Scientist: One aspartate, on a strand of the target beside a hydrophobic patch, meets several antibody residues at once. The target is a DUF4426 domain-containing protein from Myxococcia, possibly just one domain of it, and the binder is an antibody Fv.

The target sequence is: MRAKTAVAALLVGGLVLGSAHASAQTFPASLKGKIITSNSEIQVPSTPKDFVAKLKKQDKSTFKKGDGGYVIHFVAFFNKAVPVDSIGIVVLDDKNEAIAVADVPEQKGNWSLSSQITVDETESPGKKHILQVFYATGKNPVVLAKKEIVLK

The starting binder is: VH: EVQLVESGGGLVKPGGSLRLSCAASGFSFSLSIMNWVRQAPGKGLEWVGRINPPIAPKPTDYAAPVKGRFTISRDDSKNTLYLQMNSLKSEDTAVYYCTTMSQTGSSTITYSYWGQGTLVTVSS VL: QSVLTQPPSVSGAPGQRVTISCTGSSSNIGAGNRVYWYQQLPGTAPKLIIYGNSNRASGVPDRFSASKSGPSASLAITGLQAEDEADYYCQSYDYSGNRYTVFGTGTKVTVL

Backbone model:
Amino acid sequence: MRAKTAVAALLVGGLVLGSAHASAQTFPASLKGKIITSNSEIQVPSTPKDFVAKLKKQDKSTFKKGDGGYVIHFVAFFNKAVPVDSIGIVVLDDKNEAIAVADVPEQKGNWSLSSQITVDETESPGKKHILQVFYATGKNPVVLAKKEIVLK
Amino acid sequence: EVQLVESGGGLVKPGGSLRLSCAASGFSFSLSIMNWVRQAPGKGLEWVGRINPPIAPKPTDYAAPVKGRFTISRDDSKNTLYLQMNSLKSEDTAVYYCTTMSQTGSSTITYSYWGQGTLVTVSS
Amino acid sequence: QSVLTQPPSVSGAPGQRVTISCTGSSSNIGAGNRVYWYQQLPGTAPKLIIYGNSNRASGVPDRFSASKSGPSASLAITGLQAEDEADYYCQSYDYSGNRYTVFGTGTKVTVL
């Protein structure tokens, strides 16, 4: 697998790393395990000043179906460093069906992910869905970050 | 390079059982949704069922003609998908494909991979 | 629950345009569900050529295009070439029960 996801990640402490390689970074502890979602690409602050407030200002948890389905832009802040090379993105509906999946390679050692996922349709419009970033080793998946969203 | 290789097809009598395997490589099998799709000789494609990745609490769904007779399972440690077929009928005669559909990275690009298929013949 | 209906065959001369219709119902395409298209060359497994109604899969030439309107979808092949001779299937999701995958009946494209 040679596809590279360019992930620009900004860290607490004034350090900015834009890299296709895994980077070590810190962010305020209040974001651990959380995902910021939006209808458009999220601007991750380059400095620690007002980092959480600037992200929360962009945070939208309701999505309308457009011509290309539901496009969910997000930044996930992990509760631990990724211990494996590939991680998954999944959207679960209110019946616990996986209605969208994606894989992201070359993530070992990362603490965050800026990405997007498309959901083509849902049989449960207006209901709560769950966006999760996870990894799996053998039979036991581990959730790195999650968020409840609404697909209208 | 992604590969899906089905095996285990063959001739079986009505009422019999057969287990198909699908060996996967070149992608993150444990993160994927996997499907079985069949094609009777000279006919079109027919969905058999699906198994979700382990993160999803609902594991499987089946097409009505096979529900209760067929069981899909996965062994993520071996990157292998299985189809257990019981109480086989002549209408189950088909080439069986394993297949997946997903998105890669942070893109909206969808991909789909299919194996070569394995033939199951149910005949007296 | 059912199938998506396609014409059994279409034909065209090299360089011409052919279209393949795919008609669903209110529980699948008519519900707004996405349409996918597969090409199956003789003796081979299907290959995804169109996803999400109109997006070409990687490596698929731009002479393949697709659209959806109401309960129906259409695949168009322009500049028809001999290598396009194959069976073509549409696919969608059907919610008349659980979330089922439903395929079209299939269309053989013949290049004259």

Colleague: Every structure and verdict here comes from computation, and no affinity is measured. Numbering runs sequentially along each chain, and residues not marked heavy or light belong to the target. Each step is compared with the best design so far, the reference.

Scientist: The first step takes heavy lysine 58 to methionine, heavy glutamine 103 to valine and light asparagine 33 to histidine. The lysine forms a salt bridge with Glu97, the glutamine hydrogen-bonds to the Asp103 and Thr118 backbones, and the asparagine rests against Glu121. What happens?

Colleague: The modelled interface deteriorates sharply, with no reliable placement of the antibody. Methionine cannot keep the salt bridge, which may contribute, but the three effects cannot be separated.

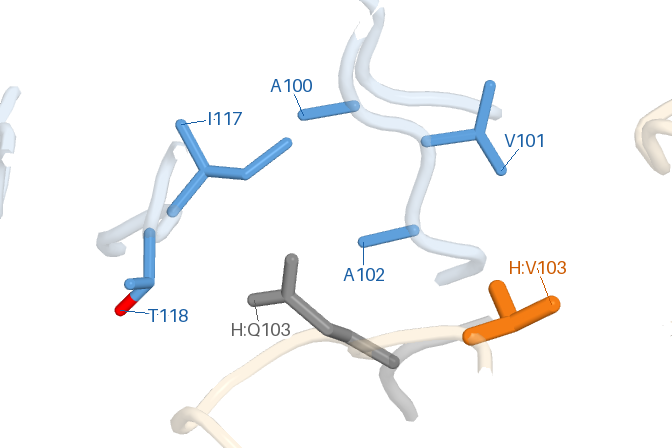
Heavy glutamine 103 to valine, overlaid on the reference pose near Ala102 and Thr118, with the old side chain gray, the new one orange and target residues blue. In every panel, a dashed line is a polar contact in that particular model; some don't hold up in repeat predictions, and the text doesn't count them.

Scientist: What about heavy isoleucine 33 to glutamate, heavy proline 57 to histidine and heavy lysine 58 to asparagine? The isoleucine lies against Ala98 and Val101, and the other two meet Asn96, with the lysine also pairing with Glu97.

Colleague: That is predicted to be strongly deleterious, and the pose is too uncertain to read. Plausibly, an acid suits that hydrophobic spot poorly, especially when nearby Glu97 also loses a positive partner.

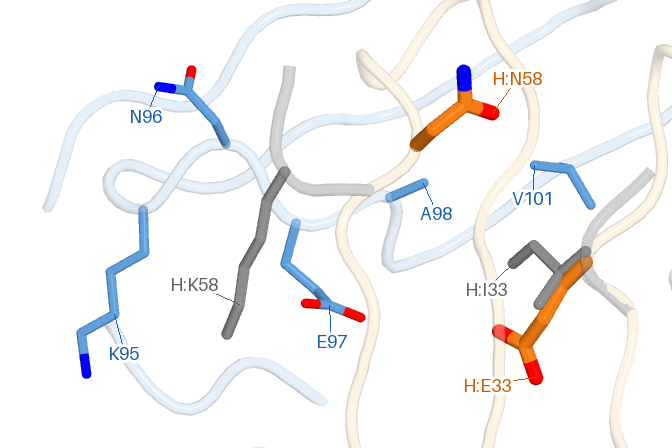
Heavy lysine 58 to asparagine and heavy isoleucine 33 to glutamate, overlaid on the reference pose near Asn96, Glu97, Ala98 and Val101.

Scientist: Next come heavy proline 54 to isoleucine, heavy glycine 105 to alanine and heavy serine 107 to lysine. The proline touches Pro141, the glycine bonds backbone to backbone with Asp103, and the serine has no stable partner.

Colleague: The modelled interface improves, and this becomes the reference. Heavy Ile54 reaches both Lys139 and Pro141, while heavy Ala105 only grazes the target and heavy Lys107 makes no lasting contact. Heavy Ser30 and heavy Thr108 gain hydrogen bonds to the Ala136 backbone and Gln116, though heavy Gln103 loses its bond to Asp103. Broader packing may help, but no substitution is isolated.

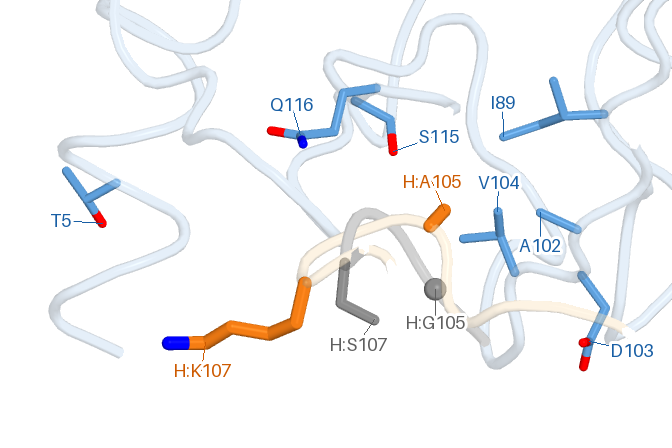
Heavy glycine 105 to alanine and heavy serine 107 to lysine, with Asp103, Val104, Ser115 and Gln116.

Scientist: And heavy serine 32 to asparagine, heavy alanine 56 to valine and light glycine 32 to tyrosine? The serine has no regular contact, the alanine brushes Leu92, Asn96 and Ala98, and the glycine's backbone bonds to Lys65.

Colleague: The prediction is a large deterioration. Heavy Val56 settles against Leu92, but heavy Asn32 and light Tyr32 only skim the surface. The Lys65 bond and both newly gained hydrogen bonds disappear, probably outweighing the added packing.

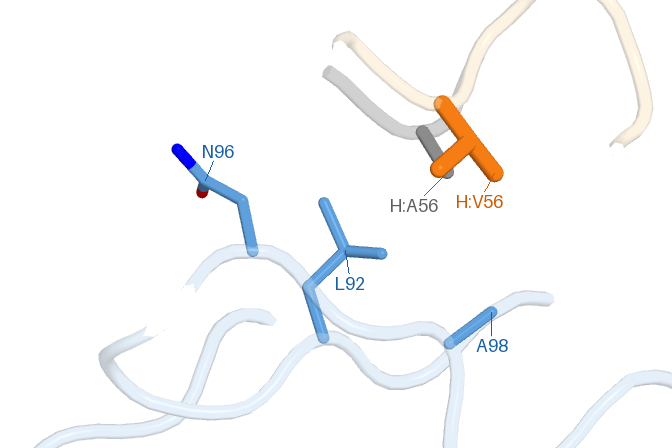
Heavy alanine 56 to valine, with Leu92, Asn96 and Ala98.

Scientist: Suppose we take heavy serine 28 to threonine, heavy leucine 31 to histidine and heavy alanine 105 to glycine. The serine bonds to Ser86, the leucine covers Ser86, Ile87, Gly88 and Phe134, and the alanine sits loosely near Ser115 and Gln116.

Colleague: These are predicted to be beneficial and go into the new reference. Heavy His31 keeps that packing, adds Tyr135, and hydrogen-bonds to Asp103 and the Gly88 and Ala136 backbones. Heavy Thr28 bonds to both Ser86 and Asp103, and the restored heavy Gly105 to Ser115 and Gln116. Heavy Thr108 and heavy Tyr111 lose hydrogen bonds. A ring that both packs and bonds seems suited to this partly polar patch, although the credit is shared.

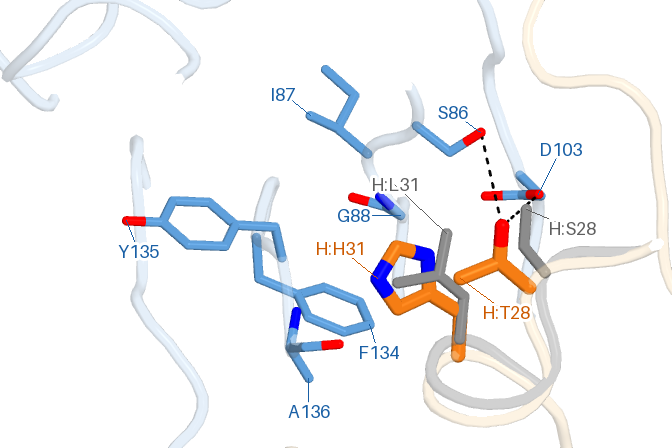
Heavy leucine 31 to histidine and heavy serine 28 to threonine, with Ser86, Gly88, Asp103, Phe134 and Ala136.

Scientist: How do heavy proline 53 to phenylalanine, heavy serine 106 to glycine and light tyrosine 36 to arginine fare? The proline lightly contacts Ala98 and Val101, the serine is loosely near Ser115 and Gln116, and the tyrosine bonds to Asp120.

Colleague: The modelled interface deteriorates greatly. Yet heavy Phe53 fills in against Val90, Ala98, Val101 and Phe134, heavy Gly106 bonds to Ser115, and light Arg36 forms a salt bridge with Asp120. Heavy Ile55 loses Val90 and heavy His31 loses its packing with Gly88, so the phenylalanine may displace its neighbours.

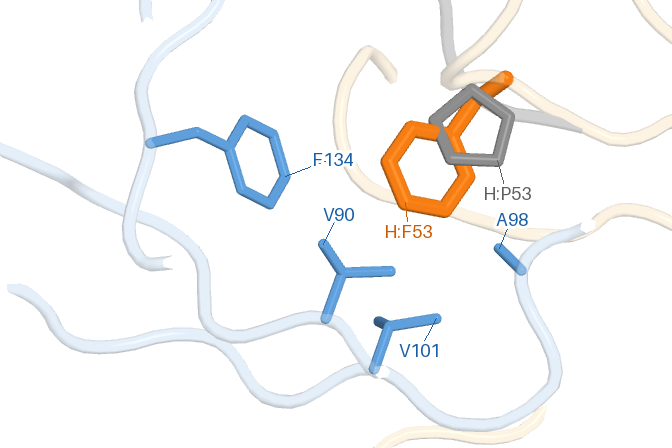
Heavy proline 53 to phenylalanine, with Val90, Ala98, Val101 and Phe134.

Scientist: Consider heavy isoleucine 54 to threonine, heavy glycine 105 to asparagine and light asparagine 33 to leucine. Their present partners are, respectively, Lys139 and Pro141, Ser115 and Gln116, and Glu121.

Colleague: The set is predicted to be deleterious. Light Leu33 keeps Glu121, but heavy Thr54 makes only faint contact and heavy Asn105 loses the glycine's bonds. Heavy Ser102 and heavy Gln103 also lose bonds to the target backbone, suggesting that heavy CDR3 sits less well.

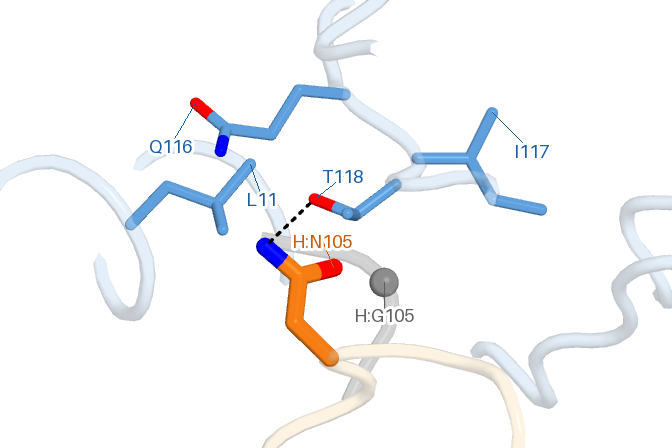
Heavy glycine 105 to asparagine, with the earlier binder overlaid on the new pose, near Leu11, Gln116 and Thr118.

Scientist: Then heavy proline 53 to isoleucine, heavy serine 106 to tryptophan and light glycine 32 to glutamine? The first two touch lightly, near Val101 and Ser115, and the glycine's backbone holds Lys65.

Colleague: A steep deterioration is predicted. Heavy Ile53 meets Val90, Val101 and Phe134, heavy Trp106 meets Gly18 and Val104, and light Gln32 keeps the backbone bond. Heavy Ile55 loses Gln132 and heavy Lys58 its packing with Asn96. These contacts hardly explain so large a drop, though proline may be shaping the loop.

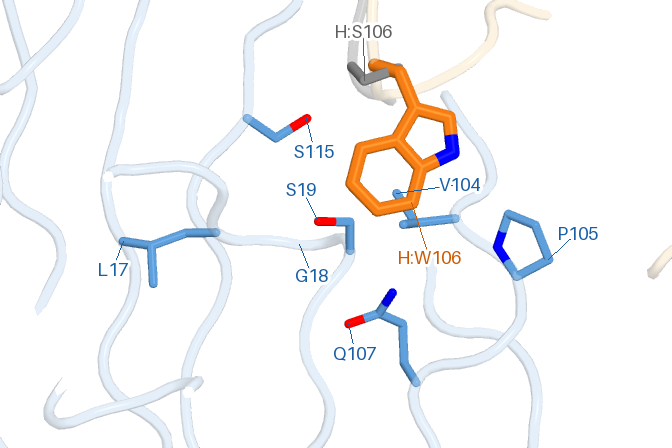
Heavy serine 106 to tryptophan, with Gly18, Val104 and Ser115.

Scientist: Take heavy proline 53 to valine, heavy lysine 58 to isoleucine and light arginine 34 to lysine. The proline brushes Val101, the lysine holds Asn96 and Glu97, and the arginine bonds to the Gly66 and Asp67 backbones while contacting Gly68, Asp120 and Glu121.

Colleague: Here the modelled interface deteriorates. Heavy Val53 leans on Val101, but heavy Ile58 has no stable partner. Light Lys34 keeps Asp120 and Glu121, loses the other contacts and approaches the like-charged Lys65. That repulsion and the missing salt bridge are both plausible costs.

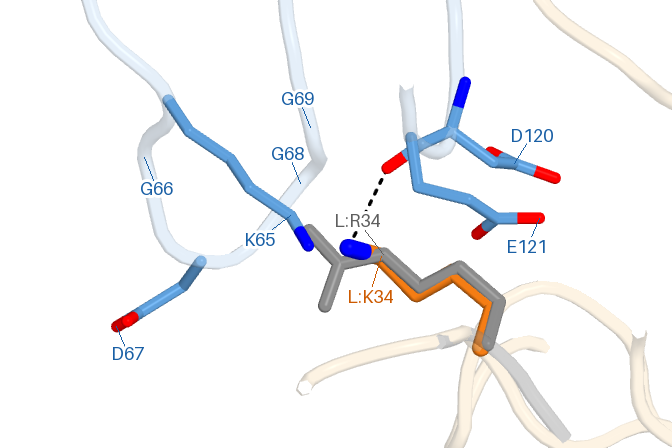
Light arginine 34 to lysine, with Lys65, Gly66, Asp67, Asp120 and Glu121.

Scientist: What of heavy histidine 31 to leucine, heavy asparagine 52 to phenylalanine and heavy alanine 56 to valine? The histidine bonds to Gly88, Asp103 and Ala136, the asparagine rests on Ala98, and the alanine grazes Leu92.

Colleague: They are predicted to be severely deleterious, leaving no trustworthy pose. Earlier references accommodate heavy Leu31, so crowding in heavy CDR2 seems the likelier cause.

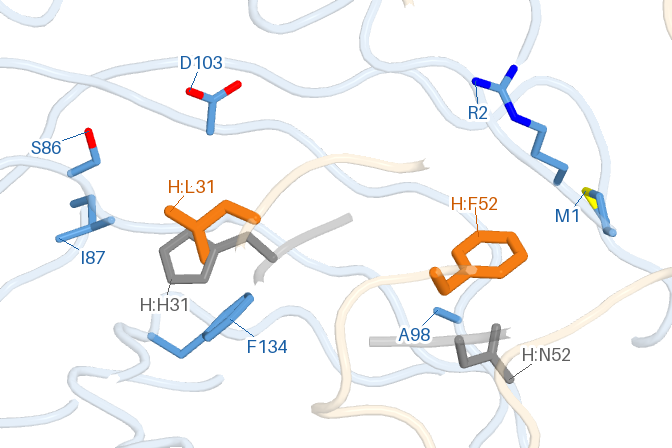
Heavy histidine 31 to leucine and heavy asparagine 52 to phenylalanine, with Ser86, Ala98, Asp103 and Phe134.

Scientist: Now heavy serine 30 to glycine, heavy alanine 56 to proline and heavy threonine 108 to isoleucine. The serine bonds to Ala136, the alanine skims Asn96 and Ala98, and the threonine lies along Gln116, Ile117 and Thr118.

Colleague: The modelled interface deteriorates markedly. Heavy Gly30 loses the hydrogen bond, heavy Pro56 just brushes Pro141, and heavy Ile108 retains only Gln116. Heavy Lys58 lets go of Asn96 and Glu97, perhaps because the proline reshapes its loop.

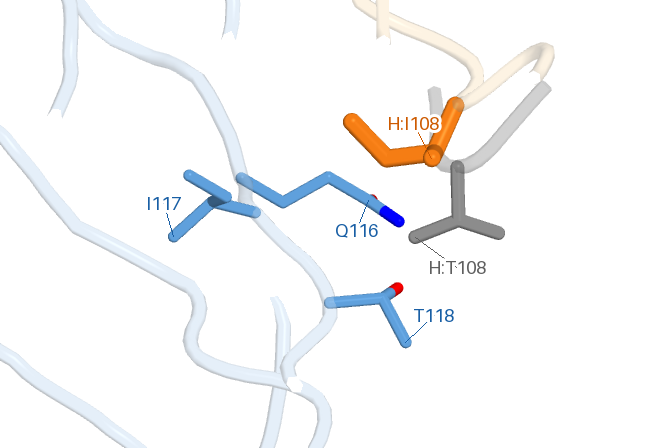
Heavy threonine 108 to isoleucine, with Gln116, Ile117 and Thr118.

Scientist: And heavy histidine 31 to methionine, heavy arginine 50 to histidine and light tyrosine 95 to asparagine? The histidine packs and bonds around Gly88, the arginine is marginally in touch with Glu97, and the tyrosine rests against Glu123.

Colleague: The predicted effect is strongly deleterious, and the antibody shifts. Heavy His50 bonds to Glu97, but light Asn95 loses contact. Heavy Met31 touches Gly88, Asp103 and Phe134 without hydrogen bonds, and heavy Ser30 leaves Ala136. Loosening both chains together may explain the movement.

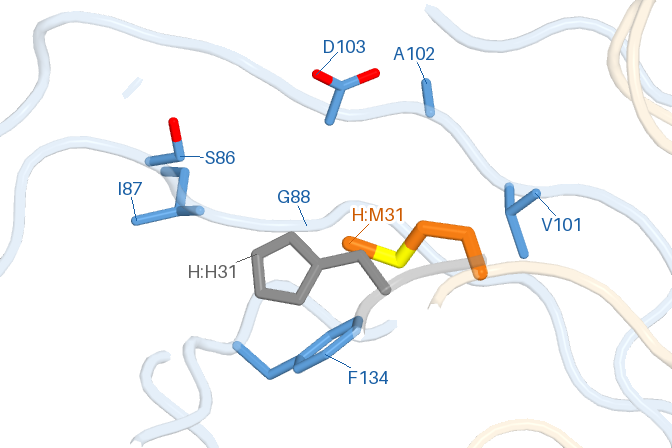
Heavy histidine 31 to methionine, with Ser86, Gly88, Asp103 and Phe134.

Scientist: Another step takes heavy alanine 56 to serine, heavy threonine 108 to leucine and light arginine 99 to lysine. The alanine and arginine touch lightly around Ala98, and the threonine spans Gln116 to Thr118.

Colleague: It is predicted to be deleterious. Heavy Ser56 bonds to the Asn96 and Ala98 backbones, but neither heavy Leu108 nor light Lys99 holds a contact. Heavy His31 also loses its Ala136 bond. The local gain apparently fails to cover these losses.

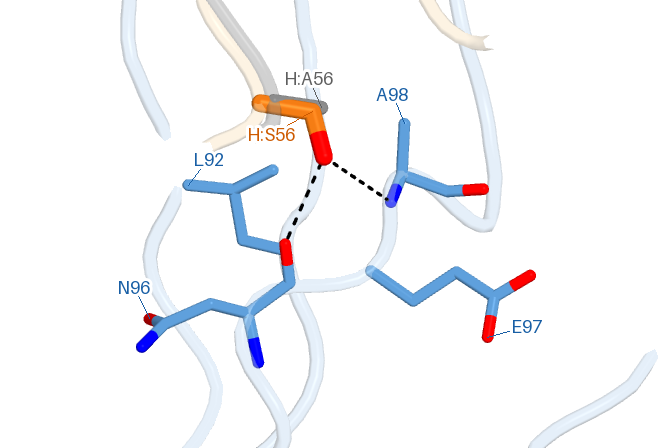
Heavy alanine 56 to serine, with Leu92, Asn96, Glu97 and Ala98.

Scientist: How about heavy alanine 56 to leucine, heavy lysine 58 to tyrosine and light arginine 99 to lysine? All three start near the loop around Glu97, the lysine supplying the salt bridge.

Colleague: The modelled interface deteriorates substantially. Heavy Leu56 presses against Leu92, Glu97 and Ala98, heavy Tyr58 finds no partner, and light Lys99 only grazes the target. Heavy Ser30 and heavy His31 both lose their Ala136 bonds, so extra bulk may disturb the fit some distance away.

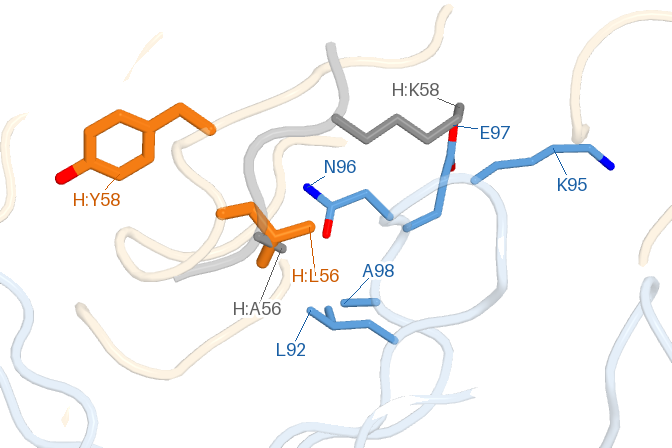
Heavy alanine 56 to leucine and heavy lysine 58 to tyrosine, with Leu92, Asn96, Glu97 and Ala98.

Scientist: What follows from heavy serine 102 to valine, heavy threonine 108 to serine and light arginine 34 to serine? The serine bonds to the Val101 backbone, the threonine spans Gln116 to Thr118, and the arginine reaches Gly66, Asp67, Asp120 and Glu121.

Colleague: The combination is predicted to be neutral, so the reference stays. Heavy Val102 and heavy Ser108 touch only faintly, while light Ser34 keeps Asp120 and Glu121. New bonds from heavy Thr104 to Asp103 and from light Asn53 to Asp67 may compensate.

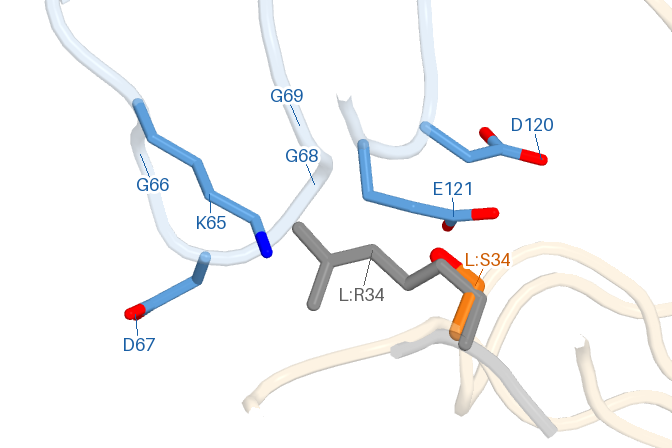
Light arginine 34 to serine, with Gly66, Asp67, Asp120 and Glu121.

Scientist: And heavy histidine 31 to phenylalanine, heavy serine 102 to phenylalanine and light arginine 34 to serine? The histidine bonds to Gly88, Asp103 and Ala136, the serine to Val101, and the arginine to Gly66, Asp67 and Glu121.

Colleague: The modelled interface comes out about the same, and the reference is kept. Heavy Phe31 covers much of the histidine's patch without its hydrogen bonds, heavy Phe102 makes slight contact, and light Ser34 bonds to Asp120 and Glu121. Heavy Thr28 and heavy Thr108 gain bonds. Ring packing may therefore supply much of what the histidine offers.

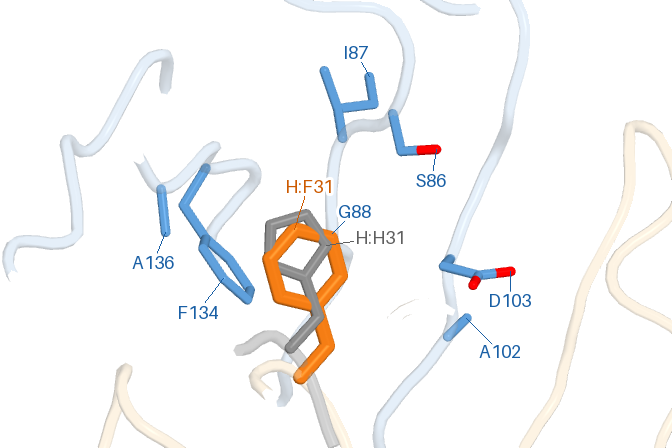
Heavy histidine 31 to phenylalanine, with Ser86, Gly88, Asp103 and Phe134.

Scientist: Which design is best overall?

Colleague: The one from the fifth step, whose predicted interface is confident and improves on the start. It carries heavy Thr28, heavy His31, heavy Ile54 and heavy Lys107.

Its sequence is: VH: EVQLVESGGGLVKPGGSLRLSCAASGFTFSHSIMNWVRQAPGKGLEWVGRINPIIAPKPTDYAAPVKGRFTISRDDSKNTLYLQMNSLKSEDTAVYYCTTMSQTGSKTITYSYWGQGTLVTVSS VL: QSVLTQPPSVSGAPGQRVTISCTGSSSNIGAGNRVYWYQQLPGTAPKLIIYGNSNRASGVPDRFSASKSGPSASLAITGLQAEDEADYYCQSYDYSGNRYTVFGTGTKVTVL

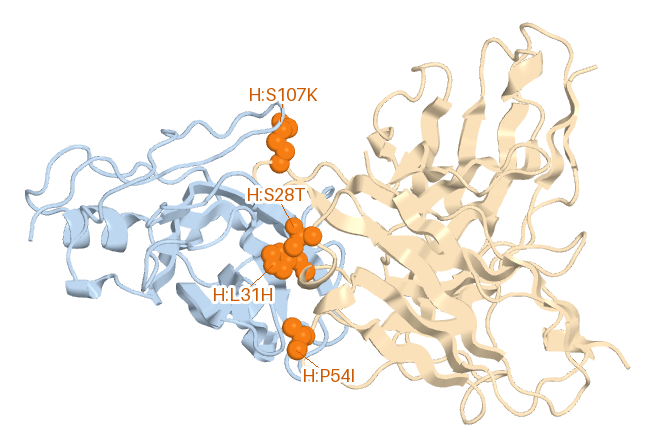
The whole final complex, with the target pale blue, the binder pale orange and side chains that differ from the start as orange spheres.

Scientist: So what does this target want from a binder?

Colleague: The predictions favor a ring at heavy 31 over Gly88 and Phe134, with small hydroxyl residues at heavy 28 and 30 to meet Ser86, Asp103 and Ala136. They favor isoleucines at heavy 33, 54 and 55 against the hydrophobic surface from Val101 to Pro141, and lysine at heavy 58 for Glu97. Heavy CDR3 does well with glutamine at 103 and glycine at 105 bonding along the strands, and threonine or serine at 108. Light CDR1 supplies polar contacts to Lys65, Asp120 and Glu121, with arginine or serine at light 34.

They disfavor removing the charge of heavy Lys58, replacing heavy Pro53 or heavy Ala56, and putting a large hydrophobe at heavy 108. Because the substitutions come in groups, these are patterns rather than isolated effects, but added bulk repeatedly gains local contacts while the modelled interface as a whole deteriorates.